# Substitutions in a minibinder against cytochrome c

The target is cytochrome c from Roseobacteraceae.

Target sequence: MAVSQDTAWDGHVLRRVAAMNDARVVMGRLHDMAGTNAIFHRDRARLDRKALIKFSKSLPRLFRKERMDLHSRAKPGVWENRKMFRVRARIALAAARGINPRSPETLRATLPDMLQACLDCHKQFRAPP

Starting minibinder: MTRKEELKEIAKKFKEQGLSKEEAYKELLMVLGPALLNIMFGDNSDEDVGDYEKDIEEVLKDY

The two are predicted to dock like this:
């Protein structure tokens, strides 16, 4: 096979992993700004909130096709229980919209809901290695 | 010191500060934030995010 199973990426899986990595970076930056680990930048926090909103909106389309390879951690339930997947995506979107980037204090008060949304979706739809 | 033991000490301080159980839960999520993000989005963990949530719930059981 010209494509090695160990090195080749399905294009859909690659886009999902890239989007998740981007979301991780954004969440980490918001987390750090909500505490004492980084200087708080309001414009950055506002842009990061916007990125999470866009990411959360993209989830149903990003996972529309049932494509998997060695790099994928998605469970079949993403497609088999499609209604619940969309519910989790809507909760993540609501949590992202609820992030208040006005100050470190408002960010810290509202970011846990977004963390919980990430956790709840991953508990249900991401396979362990 | 284990993860659960550390979380218990932190929760004790939250209770002394007057945080509600719900507020303490959210703060413990933030304490574990970096680890949770690494597990959820990283490639290198055989840990389950549910175990972290269970640890928080156990720590707060008698809160």
């Amino acid at each position: 096979m010209a494509v090695s199973q160990d090195t080749a990426w399905d294009g859909h899986v690659l886009r999902r992993v890239a989007a998740m990595n981007d979301a991780r970076v954004v969440m980490g930056r918001l987390h750090d700004m909500a505490g004492t680990n980084a200087i708080f930048h309001r414009d950055r926090a506002r842009l990061d909130r916007k990125a999470l909103i866009k990411f959360s909106k993209s989830l149903p389309r990003l996972f529309r096709k049932e494509r998997m390879d060695l790099h994928s951690r998605a469970k079949p339930g993403v497609w088999e229980n499609r209604k619940m997947f969309r519910v989790r995506a809507r909760i993540a979107l609501a949590a992202a919209r609820g992030i208040n980037p006005r100050s470190p204090e408002t960010l810290r008060a509202t970011l846990p809901d977004m963390l919980q949304a990430c956790l709840d979706c991953h508990k249900q739809f991401r396979a362990p290695p | 010191m284990t993860r659960k033991e550390e979380l218990k000490e932190i929760a004790k301080k939250f209770k002394e500060q007057g945080l509600s159980k719900e507020e303490a839960y959210k703060e413990l999520l933030m304490v574990l934030g970096p680890a949770l993000l690494n597990i959820m989005f990283g490639d290198n963990s055989d840990e389950d995010v549910g175990d972290y949530e269970k640890d928080i719930e156990e720590v707060l059981k008698d809160y």

None of these binders has been made or tested; all structures and outcomes are computed predictions.

## L37N+M40F+E53N

Q: Binder L37 rests on target M27 and L115, while binder M40 lies against target C118, L119 and H122. Binder E53 hydrogen-bonds to target Q116 and forms a salt bridge with K123. What does L37N+M40F+E53N do?

A: It ranks far worse than the starting design, which remains the working design. F40 keeps the methionine's packing partners, but N37 only grazes the target and N53 loses both polar links. Those losses are plausible causes, though neither is tested alone.

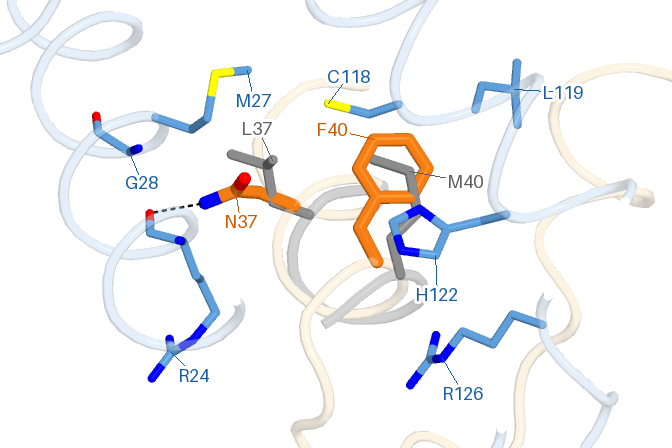
M40F and L37N near target M27, C118 and H122, with old side chains gray, new ones orange and target residues blue. The close-ups each come from a single predicted structure, whose polar contacts are dashed; the description keeps to bonds found in a majority of the models.

## L36H+D46E

Q: Binder L36 leans on target L119, and binder D46, in a loop, brushes target P129. How does L36H+D46E fare?

A: The pair is predicted to be very damaging. H36 finds no lasting contact, while E46 stays peripheral. A polar ring may suit the spot beside L119 poorly, but the contacts hardly explain so large a drop.

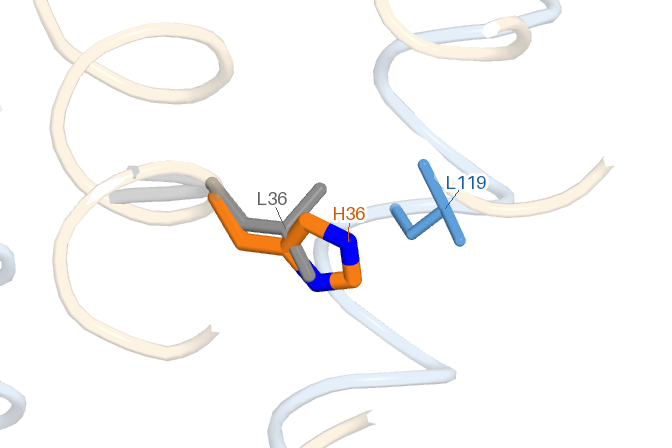
L36H beside target L119.

## K26V+M30I

Q: Binder K26 touches target P112 and pairs with D113. Binder M30 nestles among target H31, R108, L111 and P112. What follows from K26V+M30I?

A: The design is far less likely to bind, by the model, and has no reliable placement on the target. Valine cannot form the salt bridge, and branched isoleucine may lack the reach and flexibility of methionine.

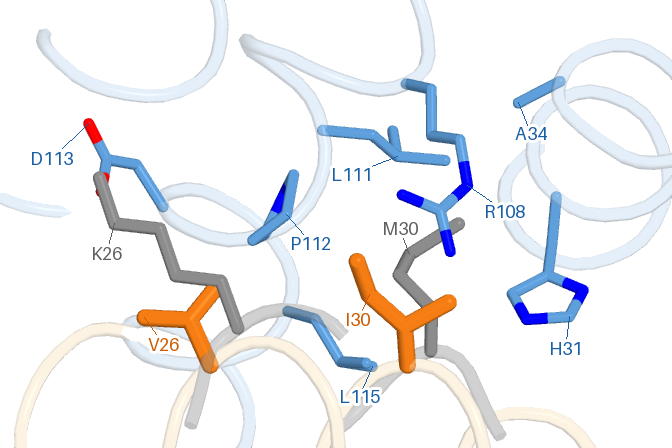
M30I and K26V near target H31, R108, P112 and D113.

## Y25A+M40F+D43E

Q: Binder Y25 lies against target Q116 and hydrogen-bonds to it, M40 covers the target's C118 patch, and D43 skims target R73. Does Y25A+M40F+D43E help?

A: No, the modelled interface deteriorates sharply. A25 loses touch with the target, whereas F40 retains its packing and E43 grazes target R24. The missing tyrosine is the likeliest cause, although phenylalanine could carry a cost too.

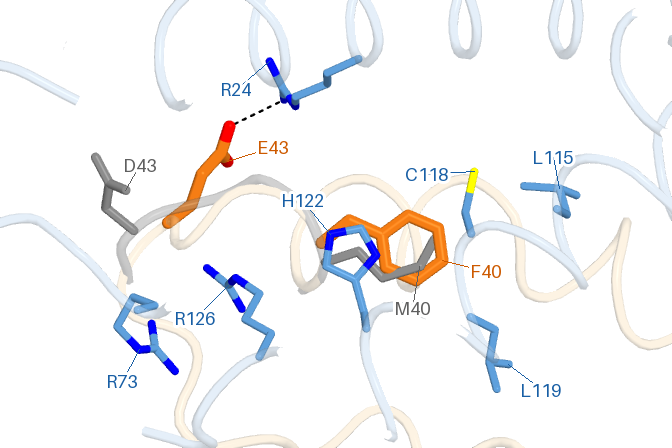
M40F and D43E with target R24, R73, C118 and H122.

## L29M+V49E

Q: Binder L29 meets target P112 and Q116, and binder V49 sits on target L119. What is the effect of L29M+V49E?

A: It is predicted to impair binding severely, and the binder's position becomes uncertain. Glutamate would put a charge against nonpolar L119 and near acidic D120 on the target, which may be unfavorable. Methionine's share is unknown.

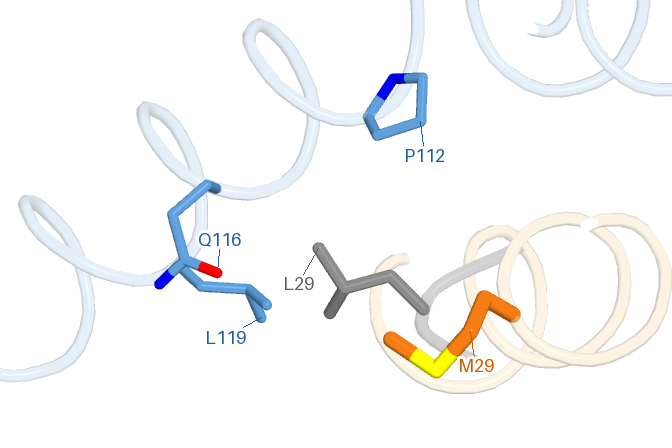
L29M near target P112, Q116 and L119.

## L37P+D43A

Q: Binder L37 reaches from the second helix to target M27 and L115, while D43 has only slight contact with target R73. Where does L37P+D43A rank?

A: It ranks far worse. P37 touches target R24 in place of the two nonpolar partners, and A43 remains marginal. As with asparagine here, lost hydrophobic packing is a likely reason, and proline may also distort the helix.

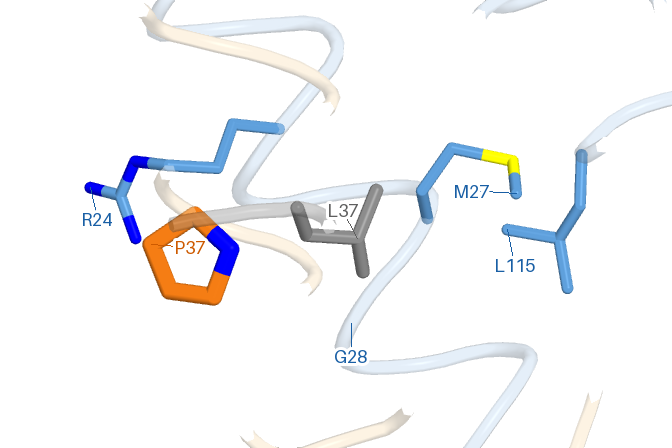
L37P near target R24, M27 and L115.

## D46T+V49A

Q: Binder D46 is at the fringe near target P129, and V49, in the third helix, presses on target L119. What happens with D46T+V49A?

A: The combination is predicted to be advantageous and becomes the working design. T46 still only brushes P129, A49 scarcely reaches L119, and binder L36 also leaves L119. These contacts do not explain the gain; perhaps alanine stabilizes the helix or lets it settle more comfortably.

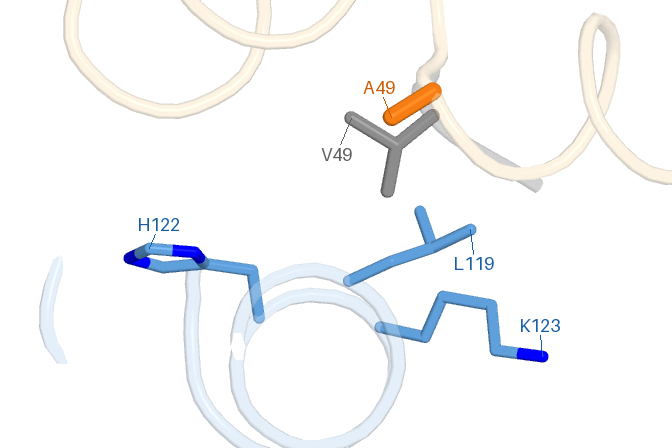
V49A near target L119, H122 and K123.

## P34I+D48A

Q: Binder P34 rests against target H31, and D48 grazes target P129. How does P34I+D48A compare with the working design?

A: It ranks worse. I34 touches target G28 as well as H31, but A48 has no steady partner and binder L29 loses its hold on target P112, L115 and Q116. Replacing proline may reshape the helix, trading a local contact for more distant ones.

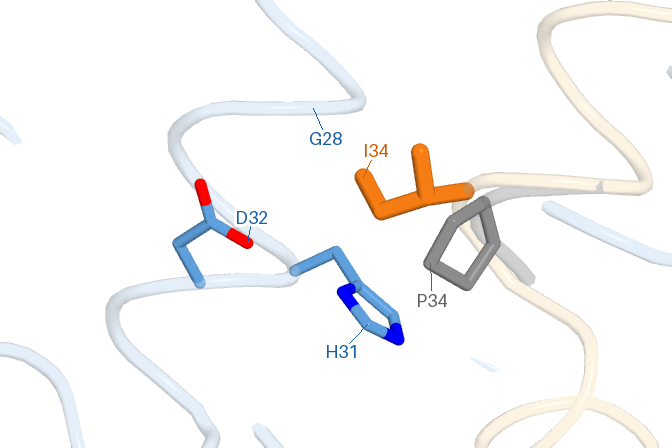
P34I beside target G28, H31 and D32.

## L29V+L36V+D48M

Q: Binder L29 now spans target P112, L115 and Q116. Binder L36 and D48 lightly touch target L115 and P129, respectively. What does L29V+L36V+D48M bring?

A: The design is much less likely to bind, by the model, which cannot place it with confidence. Valine is shorter than leucine and less suited to helices, so two together could weaken both packing and fold.

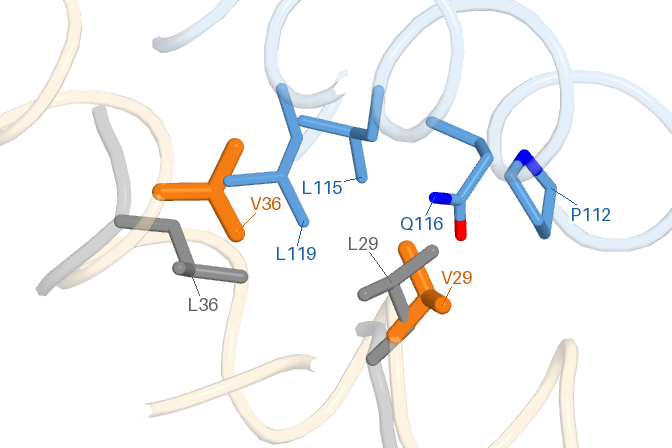
L29V and L36V near target P112, L115, Q116 and L119.

## L37M+M40I

Q: Binder L37 contacts target M27 and L115, and M40 contacts target C118, L119 and H122. Is the all-hydrophobic exchange L37M+M40I tolerated?

A: It is predicted to be damaging. I40 keeps the same packing partners, while M37 keeps M27 but exchanges L115 for target G28 and H31. Every replacement tried at 37 loses L115, suggesting that leucine's shape matters as well as its hydrophobicity.

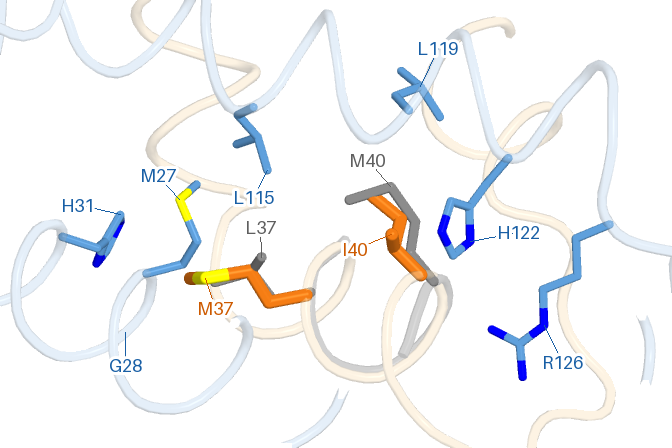
M40I and L37M with target M27, H31, L115 and H122.

## M30K+D48M+E53M

Q: Binder M30 sits between target H31, R108, L111 and P112, D48 skims target P129, and E53 bonds to target Q116 and K123. How does M30K+D48M+E53M turn out?

A: It ranks far worse, with no dependable bound arrangement. Lysine would bring positive charge to a partly nonpolar site beside R108, and methionine cannot reproduce the polar bonds of E53. Either could contribute.

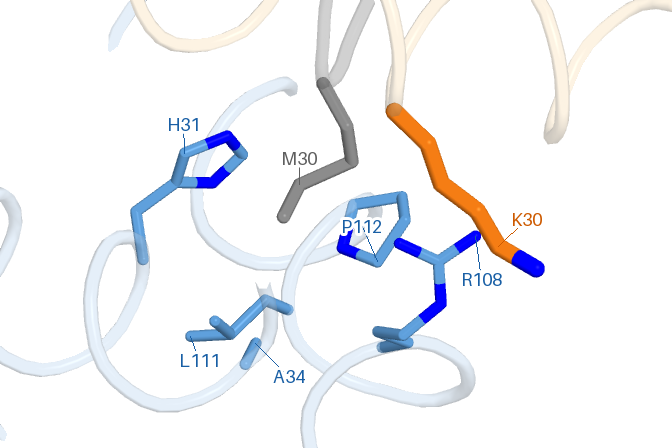
M30K among target H31, R108, L111 and P112.

## E27Q+L29I

Q: Binder E27 forms a salt bridge with target R108, and L29 lies across target P112, L115 and Q116. What comes of E27Q+L29I?

A: The modelled interface deteriorates. Q27 hydrogen-bonds to the R108 backbone instead, I29 retains only L115, and binder Y25 stops packing against Q116. A neutral amide is probably a poor replacement for the charge pair, and isoleucine may fit less well.

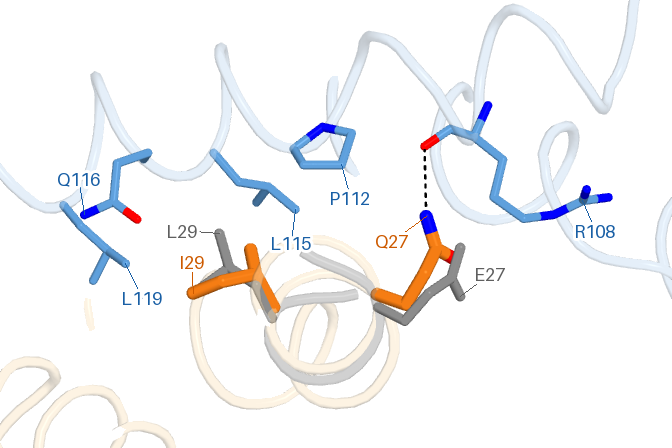
L29I and E27Q near target R108, P112, L115 and Q116.

## M40F+A49I+E53Q

Q: Binder M40 occupies the target's C118 patch, A49 hardly meets target L119, and E53 pairs with target K123. What does the model make of M40F+A49I+E53Q?

A: It predicts impaired binding. F40 preserves the packing, and I49 adds contact with target L119, H122 and K123. Q53 hydrogen-bonds to target Q116 and K123 but cannot make a salt bridge. That loss, or too much bulk at 40 or 49, may outweigh the added contacts.

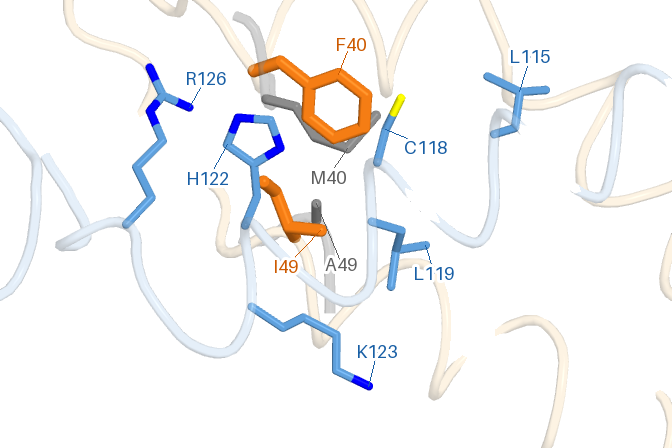
M40F and A49I near target C118, L119, H122 and K123.

## M30L+M40Y+F41D

Q: Binder M30 fills the site by target H31 and L111, M40 lies on target C118, L119 and H122, and F41 touches target M20, R24, C118 and H122. What does M30L+M40Y+F41D do?

A: It is predicted to be highly damaging. L30 no longer packs against H31 or L111, Y40 has no stable contact, and D41 touches only target N21. Binder I39 also loses its backbone bond to target R126. Added polarity at 40 and 41 probably dismantles a hydrophobic anchor.

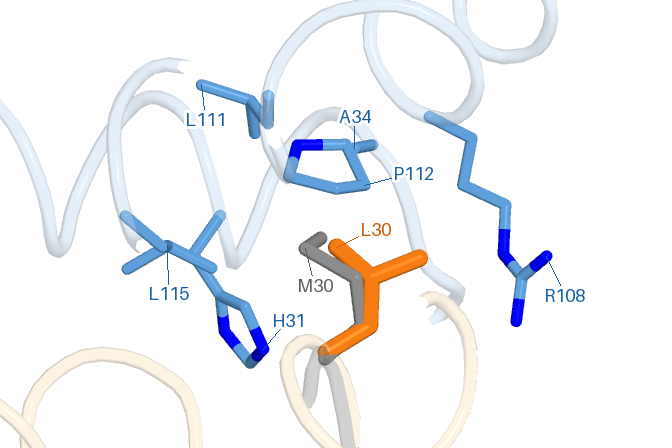
M30L near target H31, R108, L111 and P112.

## G33A+N38D+G42T

Q: Binder G33 grazes target H31 and L115, N38 hydrogen-bonds to target R24, and G42 makes a backbone bond to target R126. How does G33A+N38D+G42T fare?

A: The modelled interface improves, making this the working design. A33 rests on H31, D38 forms a salt bridge with R24, and T42 leans on R24 while keeping the R126 bond. Complementary charge and modest extra packing probably help, though their effects cannot be separated.

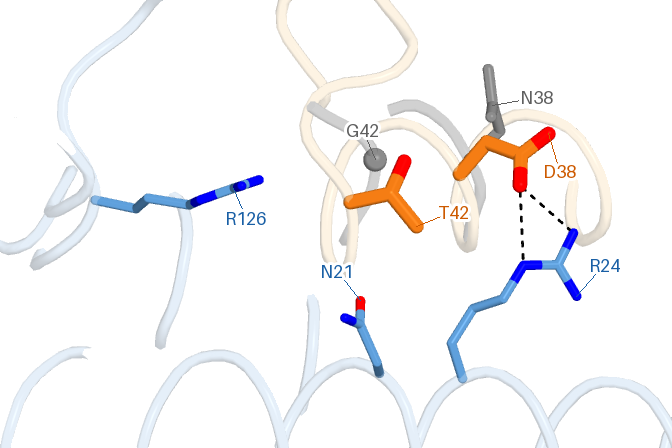
G42T and N38D near target N21, R24 and R126.

## A35G+I39A+G50A

Q: Binder A35 has no regular partner, I39 bonds to target R126 through its backbone, and G50 brushes target L119 and K123. What is the result of A35G+I39A+G50A?

A: The design ranks better and is carried forward. G35 stays out of contact, A39 keeps the backbone bond, and A50 meets K123. Elsewhere, binder A33 gains target L115, P34 gains a backbone bond to target R24, and F41 reaches target F55. The second helix may be settling more closely, though no single substitution can be credited.

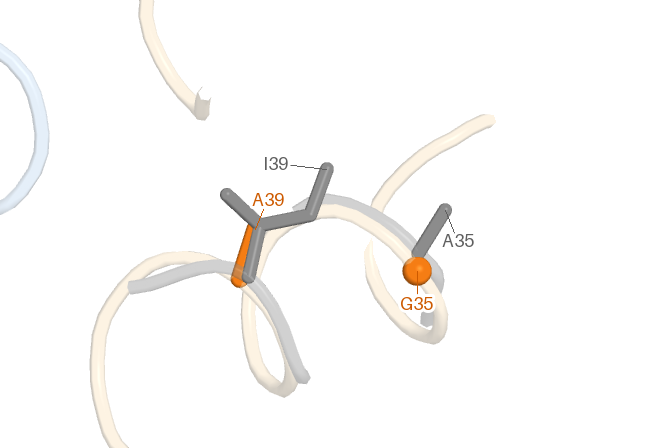
I39A and A35G, with no target residue near enough to be drawn.

## What this target wants from a binder

The best design combines G33A+A35G+N38D+I39A+G42T+D46T+V49A+G50A. It ranks far better than the start, and its interface is predicted with confidence.

Final sequence: MTRKEELKEIAKKFKEQGLSKEEAYKELLMVLAPGLLDAMFTDNSTEDAADYEKDIEEVLKDY

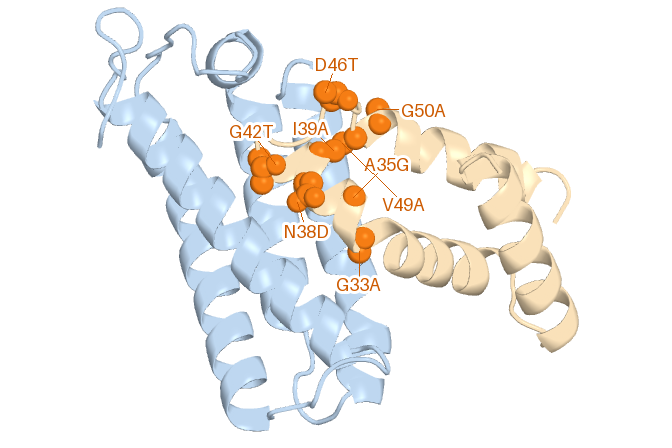
The final complex, with the target pale blue, the binder pale orange and side chains that differ from the start as orange spheres.

The predictions favor a hydrophobic core along the binder's second helix: L29 on target L115, M30 by target H31 and L111, L37 between target M27 and L115, and M40 and F41 over target C118 and H122. Every design that replaces one of these ranks worse, even with similar side chains, though always alongside other substitutions.

Around that core, they favor complementary polar groups. Binder E27, D38, D43 and E53 pair with target R108, R24, R73 and K123, respectively, binder K26 pairs with target D113, and binder Y25 bonds to target Q116. The binder's backbone at 39, 40 and 42 holds target R126. Alanine appears sufficient at binder positions 33, 39, 49 and 50.

The predictions argue against putting polar or charged residues in the core, neutralizing its surrounding salt bridges, moving the helix's proline by removing P34 or adding one at 37, and enlarging position 49 merely to add contacts.